Engineer: The target is an Ig-like domain-containing protein, with this sequence: MARLMVSWVYGAMEVTVPDPYTVVLPLQPVTLRCRYETTATTSPIVTWTYKSPCPGTGTGTSTGTGTTCPDTDRTVRIVAAKQGSAVTVGPFYQGRPITIVNEADLQLGPAAWGDGGSYVCSVASVEDLLGSSEATAELVVLG

The starting minibinder is: DAEERLLRAFARFSKREQRRILRALYRALVAIFQRRYIAKVRKFNRKNPGASRDDKRMIQRLFRQQLRQVIKQVRRELQAFLRAGDRLKRRQQ

Modelled complex:
């Protein structure tokens, strides 16, 4: 009880992306890894969110003065979310062979032209108060 | 340890007092988790203003589902704590 109370009131979350920059060819299978540590007693919600590149700041090739832009200028789409064993694919991605495996790893499947951009792994729980809750993987699709 | 000390202190209360304490604790924890649920949904919406209505509804649904699961877990643990107190009283007789 006492330890459980501490986790419920002062819960913590840490999220990391081991491979923050990934380059693939079109049709190459893509897996974006995400790891988290949590004090939560119930399964957190793992969400992968796509954000399009900022105008004029192309991944790894832009030398413009602005490397960031407001998120309102980006196309934002949920790719997939997982809670426990249940994976839900985002509405825009219906019909693609997308899932989340190994707790938080996004299997995006064969890379499509236009998949390039930022993929944010967000891990959240109502039990968490402390720590970081998201990390970003950049994807570049050559061609 | 701290868990055993807490259980011994709790077991000294009458059954009526024990139920009152656990009901108050339950209400406090549910209020905390409900506030955090609202904050997490608002945070998603702030960080993702370009997200579609369908995406925002999906996230809200998932957090609401998680909230229900956490509340259910709280109830189970408080009931288990009450039963552990009863077992402790019987051992001391």
């Amino acid at each position: 009880m006492a330890r459980l109370m501490v986790s419920w009131v002062y819960g913590a979350m840490e999220v990391t992306v081991p491979d923050p920059y990934t380059v693939v060819l079109p049709l190459q299978p893509v897996t974006l890894r995400c790891r988290y540590e949590t004090t939560a007693t119930t399964s957190p919600i793992v969400t992968w969110t796509y954000k399009s590149p900022c105008p004029g700041t192309g991944t790894g090739t832009s030398t413009g003065t602005g490397t960031t832009c407001p998120d309102t200028d980006r196309t934002v789409r949920i790719v997939a979310a997982k809670q426990g064993s249940a994976v839900t694919v985002g509405p825009f991605y219906q019909g693609r062979p997308i899932t989340i495996v190994n707790e938080a790893d996004l299997q995006l499947g064969p890379a499509a032209w236009g998949d390039g951009g930022s993929y944010v792994c967000s891990v959240a729980s109502v039990e968490d108060l402390l720590g970081s809750s998201e990390a970003t993987a950049e994807l570049v699709v050559l061609g | 340890d701290a868990e055993e000390r807490l259980l011994r202190a709790f077991a000294r209360f009458s059954k009526r007092e024990q139920r009152r304490i656990l009901r108050a604790l339950y209400r406090a924890l549910v209020a905390i988790f409900q506030r955090r649920y609202i904050a997490k949904v608002r945070k998603f919406n702030r960080k993702n203003p370009g997200a579609s209505r369908d995406d925002k509804r999906m996230i809200q649904r998932l957090f609401r589902q998680q909230l229900r699961q956490v509340i259910k877990q709280v109830r189970r643990e408080l009931q288990a704590f009450l039963r552990a107190g009863d077992r402790l009283k019987r051992r001391q007789q």

Analyst: Every structure and binding outcome here is a computational prediction, not a measurement.

Engineer: The first trial makes F33Y/Q73Y in the binder. F33, on helix 2, rests against target W8, V126 and E127, while Q73, on helix 3, grazes target W8, T41 and T42. What happens?

Analyst: The pair scores below the parent sequence, meaning the best design so far, and is dropped. Y73 lies against target T41 and T42, but Y33 loses target W8. That loss may contribute, though either replacement could be responsible.

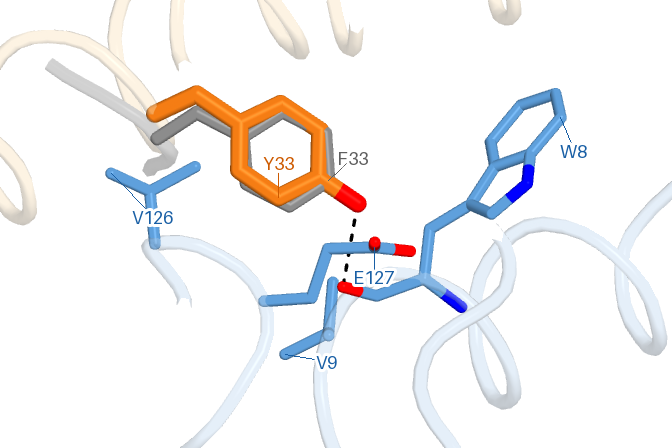
F33Y near target W8, V9, V126 and E127, with the old side chain gray, the new one orange and target residues blue. Throughout, dashed lines are the polar contacts of just the one model drawn; the description keeps to bonds found in a majority of the models.

Engineer: What about F33Y/F44P? Binder F44, also on helix 2, sits against target I78.

Analyst: This is predicted to bind far worse and is discarded. Y33 keeps the old contacts and hydrogen-bonds to the backbone of target W8, but P44 has no lasting contact. Proline probably both removes nonpolar packing and distorts the helix, although its effect is not isolated.

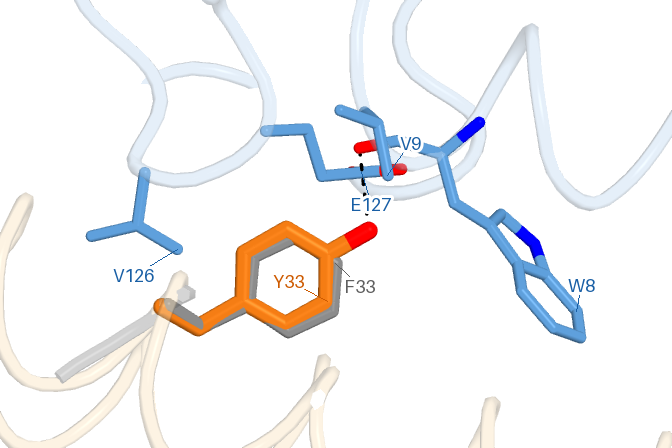
F33Y beside target W8, V9, V126 and E127.

Engineer: And Q73E alone, putting a charge where glutamine skims target W8, T41 and T42?

Analyst: It is predicted to be neutral, so the parent sequence stays. Glutamate brushes the same residues, which suggests a peripheral position.

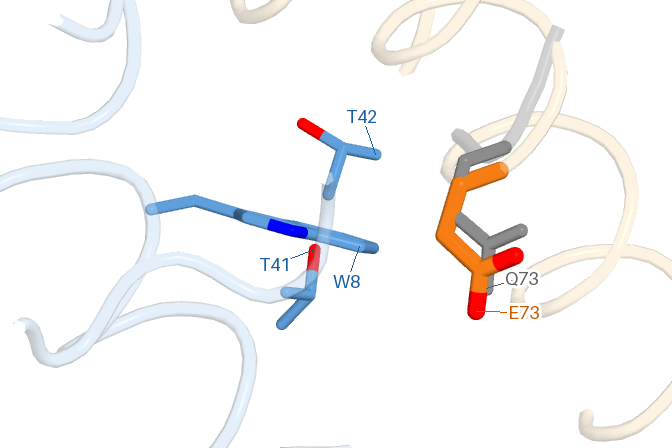
Q73E with target W8, T41 and T42.

Engineer: L78P replaces a helix 3 leucine that touches target M1. How does it fare?

Analyst: It is predicted to destabilize the complex and is not kept. P78 makes no stable contact, the binder shifts, and binder E3 loses its hydrogen bonds to the backbone of target M1 and A2. Proline lacks the amide hydrogen a helix needs, so it may disturb this whole region.

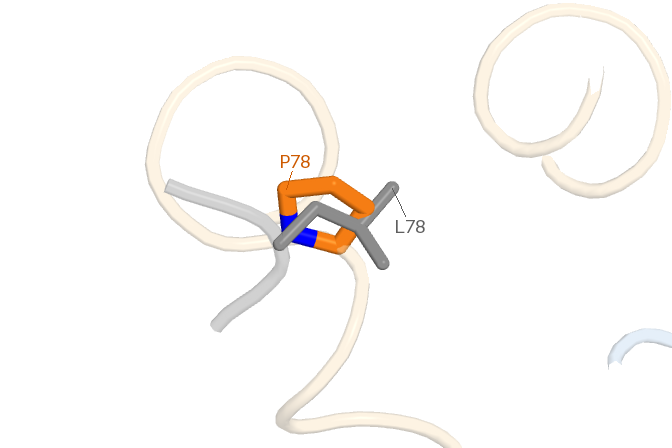
L78P, with the old binder laid onto the new pose.

Engineer: F33A removes the ring that meets target W8, V126 and E127. What follows?

Analyst: It scores level with the parent sequence, which stands. Alanine retains only target W8, while binder V70 also reaches that tryptophan and binder R36 gains target L129. The ring appears dispensable, perhaps because neighbors compensate.

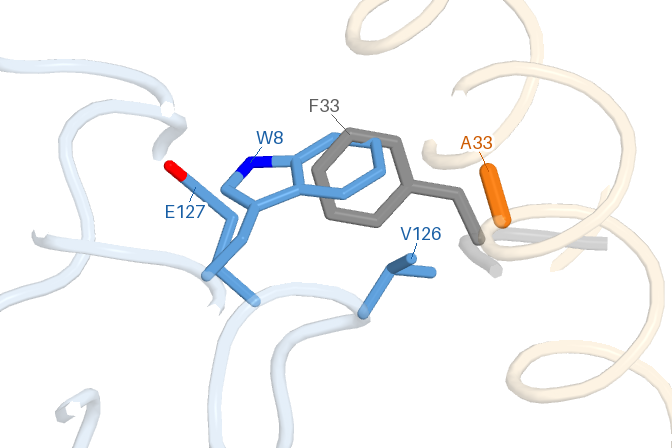
F33A near target W8, V126 and E127.

Engineer: Next is D55L/Q69N/Q73V, on helix 3. D55 touches target I78 and hydrogen-bonds to its backbone, Q69 bonds to target Q83, and Q73 has only its glancing contacts.

Analyst: The set is predicted to be strongly deleterious and is dropped. L55 still touches target I78 but loses the hydrogen bond, N69 loses the bond to target Q83, and V73 meets target W8. Leaving a backbone group without its polar partner may be costly, but the replacements are not separated.

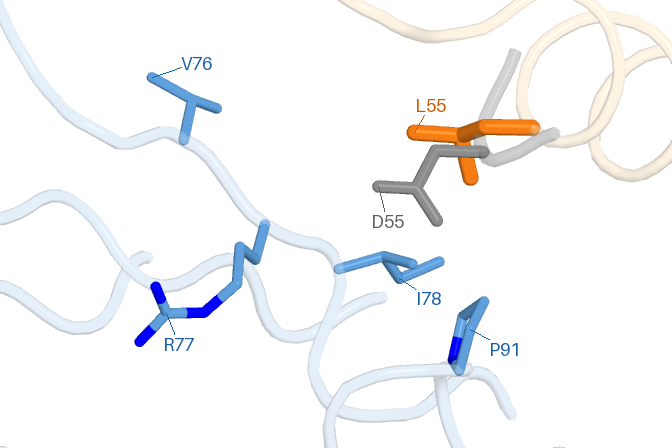
D55L with target V76, R77, I78 and P91.

Engineer: How about F33H/K47R? Besides changing the ring by target W8, it alters a helix 2 lysine that lies against target E134, forms a salt bridge with it, and makes a backbone hydrogen bond to target K51.

Analyst: It scores below the parent sequence and is set aside. H33 keeps the ring's contacts, whereas R47 keeps only the salt bridge. Arginine's broader tip may fit less well, though histidine could share the blame.

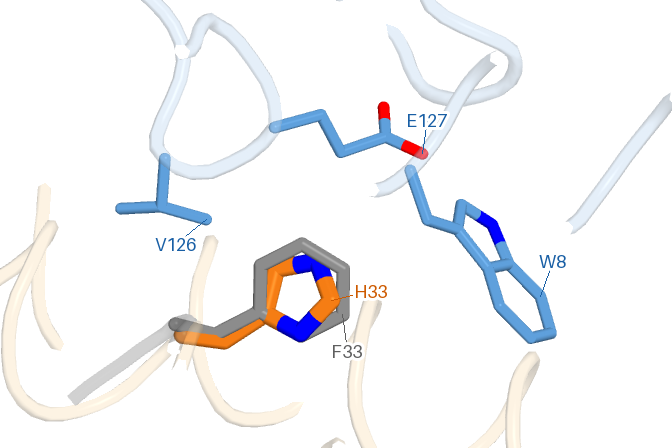
F33H beside target W8, V126 and E127.

Engineer: Q66N shortens a helix 3 glutamine that hydrogen-bonds to the backbone of target S43, A124 and V126 and touches target I45 and S125. What is the result?

Analyst: It is predicted to bind better and becomes the parent sequence. N66 keeps the packing and the bond to target V126, and binder L67 now reaches that valine. The shorter amide may let the helix settle closer, even with fewer hydrogen bonds.

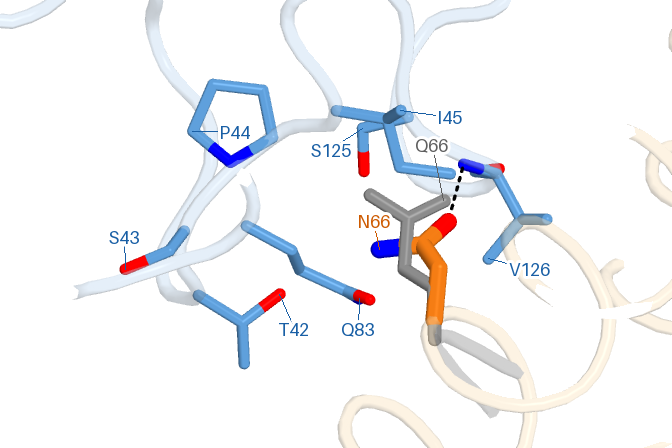
Q66N among target S43, I45, S125 and V126.

Engineer: On that background, D55E lengthens the acid bonded to the backbone of target I78. Does it matter?

Analyst: The replacement is predicted to be neutral and is not adopted. E55 preserves the bond and adds contact with target P91 and F92. This fits the idea that the carboxylate counts for more than extra reach.

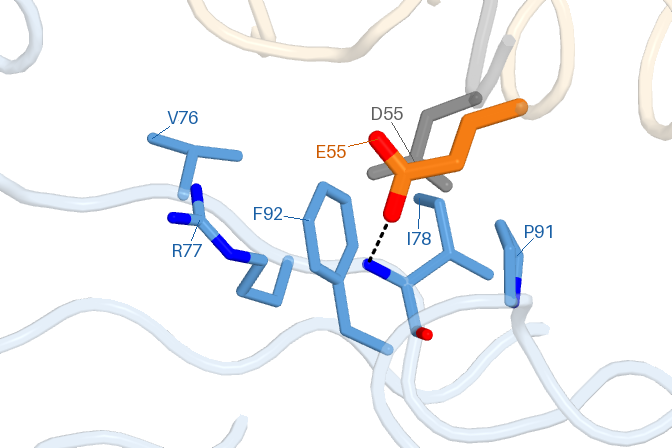
D55E near target I78, P91 and F92.

Engineer: What does Q69T do, given the glutamine's hydrogen bond to target Q83?

Analyst: It scores about the same, leaving the parent sequence unchanged. Threonine trades that bond for contact with target T42, so the bond seems unnecessary.

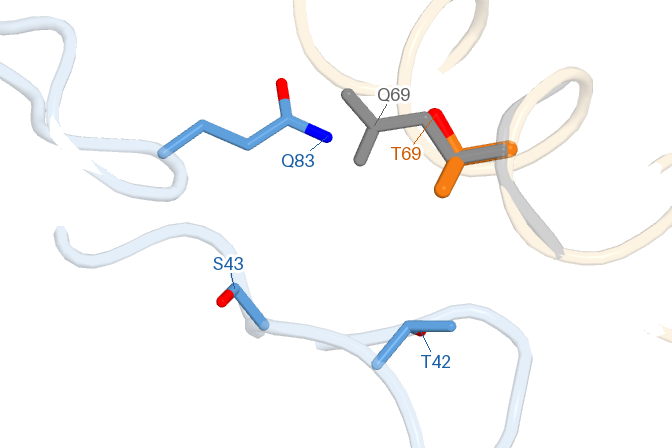
Q69T with target T42, S43 and Q83.

Engineer: M58W/Q69N changes that same glutamine, plus a helix 3 methionine lying on target I78 and T88. How does it compare?

Analyst: The pair is predicted to stabilize the complex, and both are carried forward. W58 spreads across target I78, A81, T88 and G90, while N69 only brushes target T42 and Q83. The broad indole plausibly covers this strand surface better, although neither replacement is tried alone.

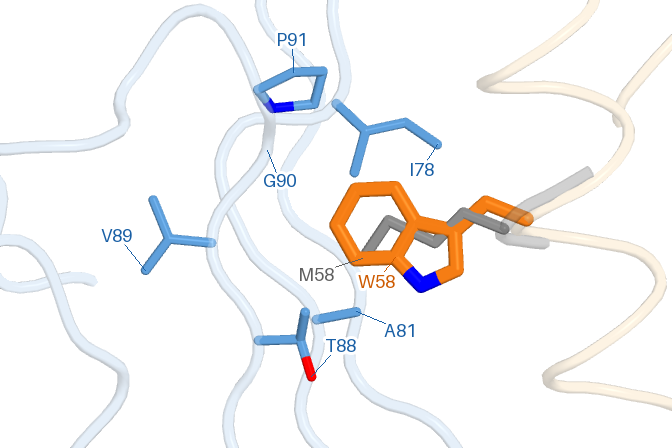
M58W beside target I78, A81, T88 and G90.

Engineer: Then comes Y37F/P49S/L88V. Y37 on helix 2 grazes target V126, loop residue P49 touches target D71 and T72, and L88 on helix 3 has no consistent contact.

Analyst: Together they are predicted to be neutral and are not retained. Binder S49 and G50 make backbone hydrogen bonds to target D71, perhaps offset by binder N48 leaving target V76. Contacts at the other replaced positions are unchanged.

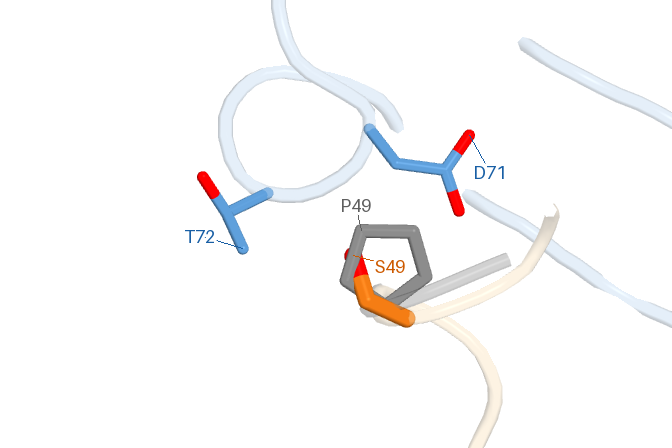
P49S near target D71 and T72.

Engineer: And R35A/P49S/V70S? Alongside that loop proline, it changes R35 on helix 2, which has no regular target partner, and V70 on helix 3, which rests against target T42, V126 and E127.

Analyst: This scores above the parent sequence and replaces it. S70 hydrogen-bonds to target T42 and E127, the loop again bonds to target D71, and A35 stays out of contact. A hydroxyl plausibly suits those polar neighbors better than valine does, but the gain belongs to the set.

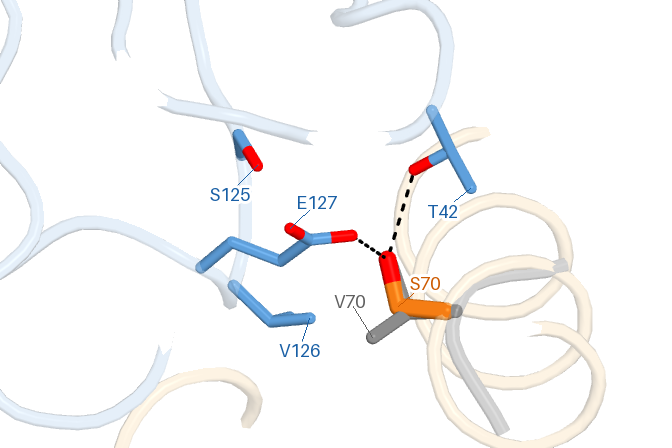
V70S with target T42, S125, V126 and E127.

Engineer: What about L62M/F63L/Q65G on helix 3? L62 touches target I45 and makes a backbone hydrogen bond to target Q83, F63 meets target I45 and A124, and Q65 leans on target Q83.

Analyst: It is predicted to bind about equally well, so the parent sequence stays. M62 reaches target I45, A81 and K82, while L63 and G65 nearly lose contact. Gains and losses may cancel.

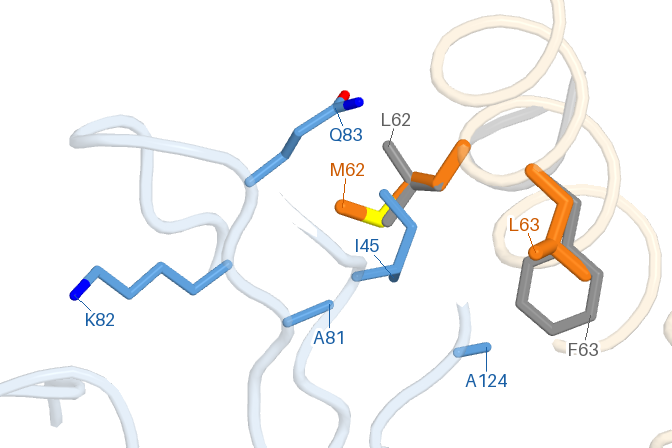
L62M and F63L among target I45, A81, K82, Q83 and A124.

Engineer: F33W/L62W/F81W enlarges the residues facing target W8 and I45, plus F81, which touches target M1 from helix 3. What happens?

Analyst: The combination is predicted to be deleterious and is dropped. W62 spreads widely, including over target A86, V87 and T88, W33 adds a bond to the backbone of target W8, and W81 keeps target M1. However, binder E3, L6 and L29 lose interactions with target A2, M1 and M5, respectively. The added bulk may dislodge the target's N-terminal segment.

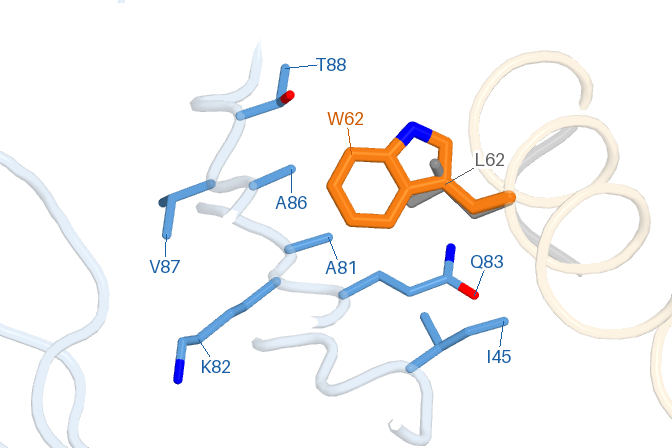
L62W near target I45, A81, Q83, A86, V87 and T88.

Engineer: How does R53K/D54E fare? Neither helix 3 residue has a persistent target contact.

Analyst: It scores on a par with the parent sequence and is not kept. The new residues preserve the charges and also stay off the target, which probably explains it.

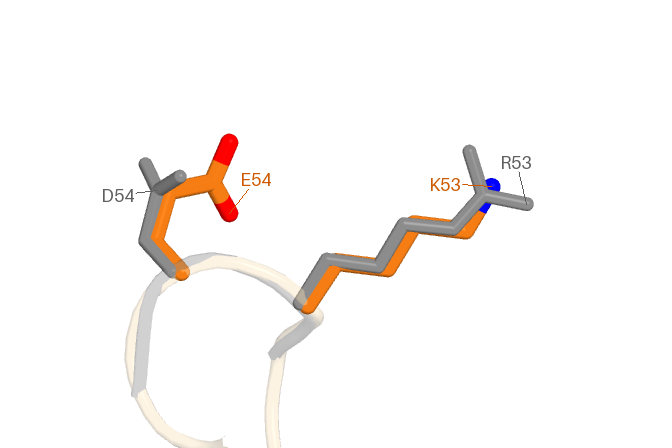
R53K and D54E on the binder.

Engineer: And S49A, where the loop serine makes a backbone hydrogen bond to target D71?

Analyst: That is predicted to be neutral, and serine stays. Alanine makes the same bond, so the hydroxyl appears unneeded.

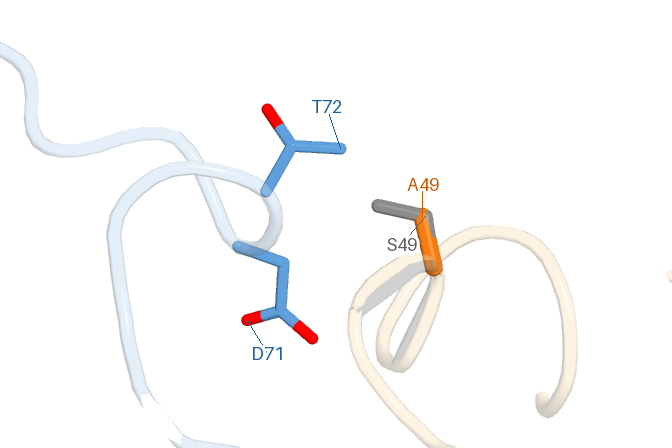
S49A beside target D71 and T72.

Engineer: Which design comes out best overall?

Analyst: The one carrying R35A/P49S/M58W/Q66N/Q69N/V70S. It scores far above the start, with a confidently predicted interface: DAEERLLRAFARFSKREQRRILRALYRALVAIFQARYIAKVRKFNRKNSGASRDDKRWIQRLFRQNLRNSIKQVRRELQAFLRAGDRLKRRQQ

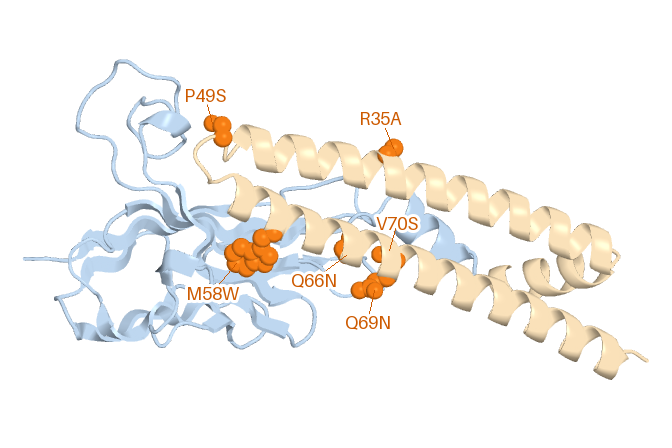
The final complex, with the target pale blue, the binder pale orange and side chains that differ from the start as orange spheres.

Engineer: So what does this target want from a binder?

Analyst: The predictions favor short polar side chains facing the target's loops around T42 and V126. Asparagine at binder position 66 is the only replacement predicted to help by itself. Serine at 70 and tryptophan at 58, which covers target I78 and T88, each have support only in combination.

The modelled interface also rests on binder R36 and K40 bonding to target backbone, K47 pairing with target E134, and an acid at 55 bonding to target I78. Nonpolar binder residues F44 and I59 cover that isoleucine, while L6, L25, L29, V74, L78 and F81 hold the target's N-terminal segment, helped by hydrogen bonds from binder E3. Binder positions 33 and 49 tolerate alanine, and 69 accepts threonine.

The predictions disfavor designs with proline in the contacting helices, leucine in place of the acid at 55, or several bulky aromatics added together, though most of that evidence comes from combined replacements. Extra contacts alone do not ensure better predicted binding.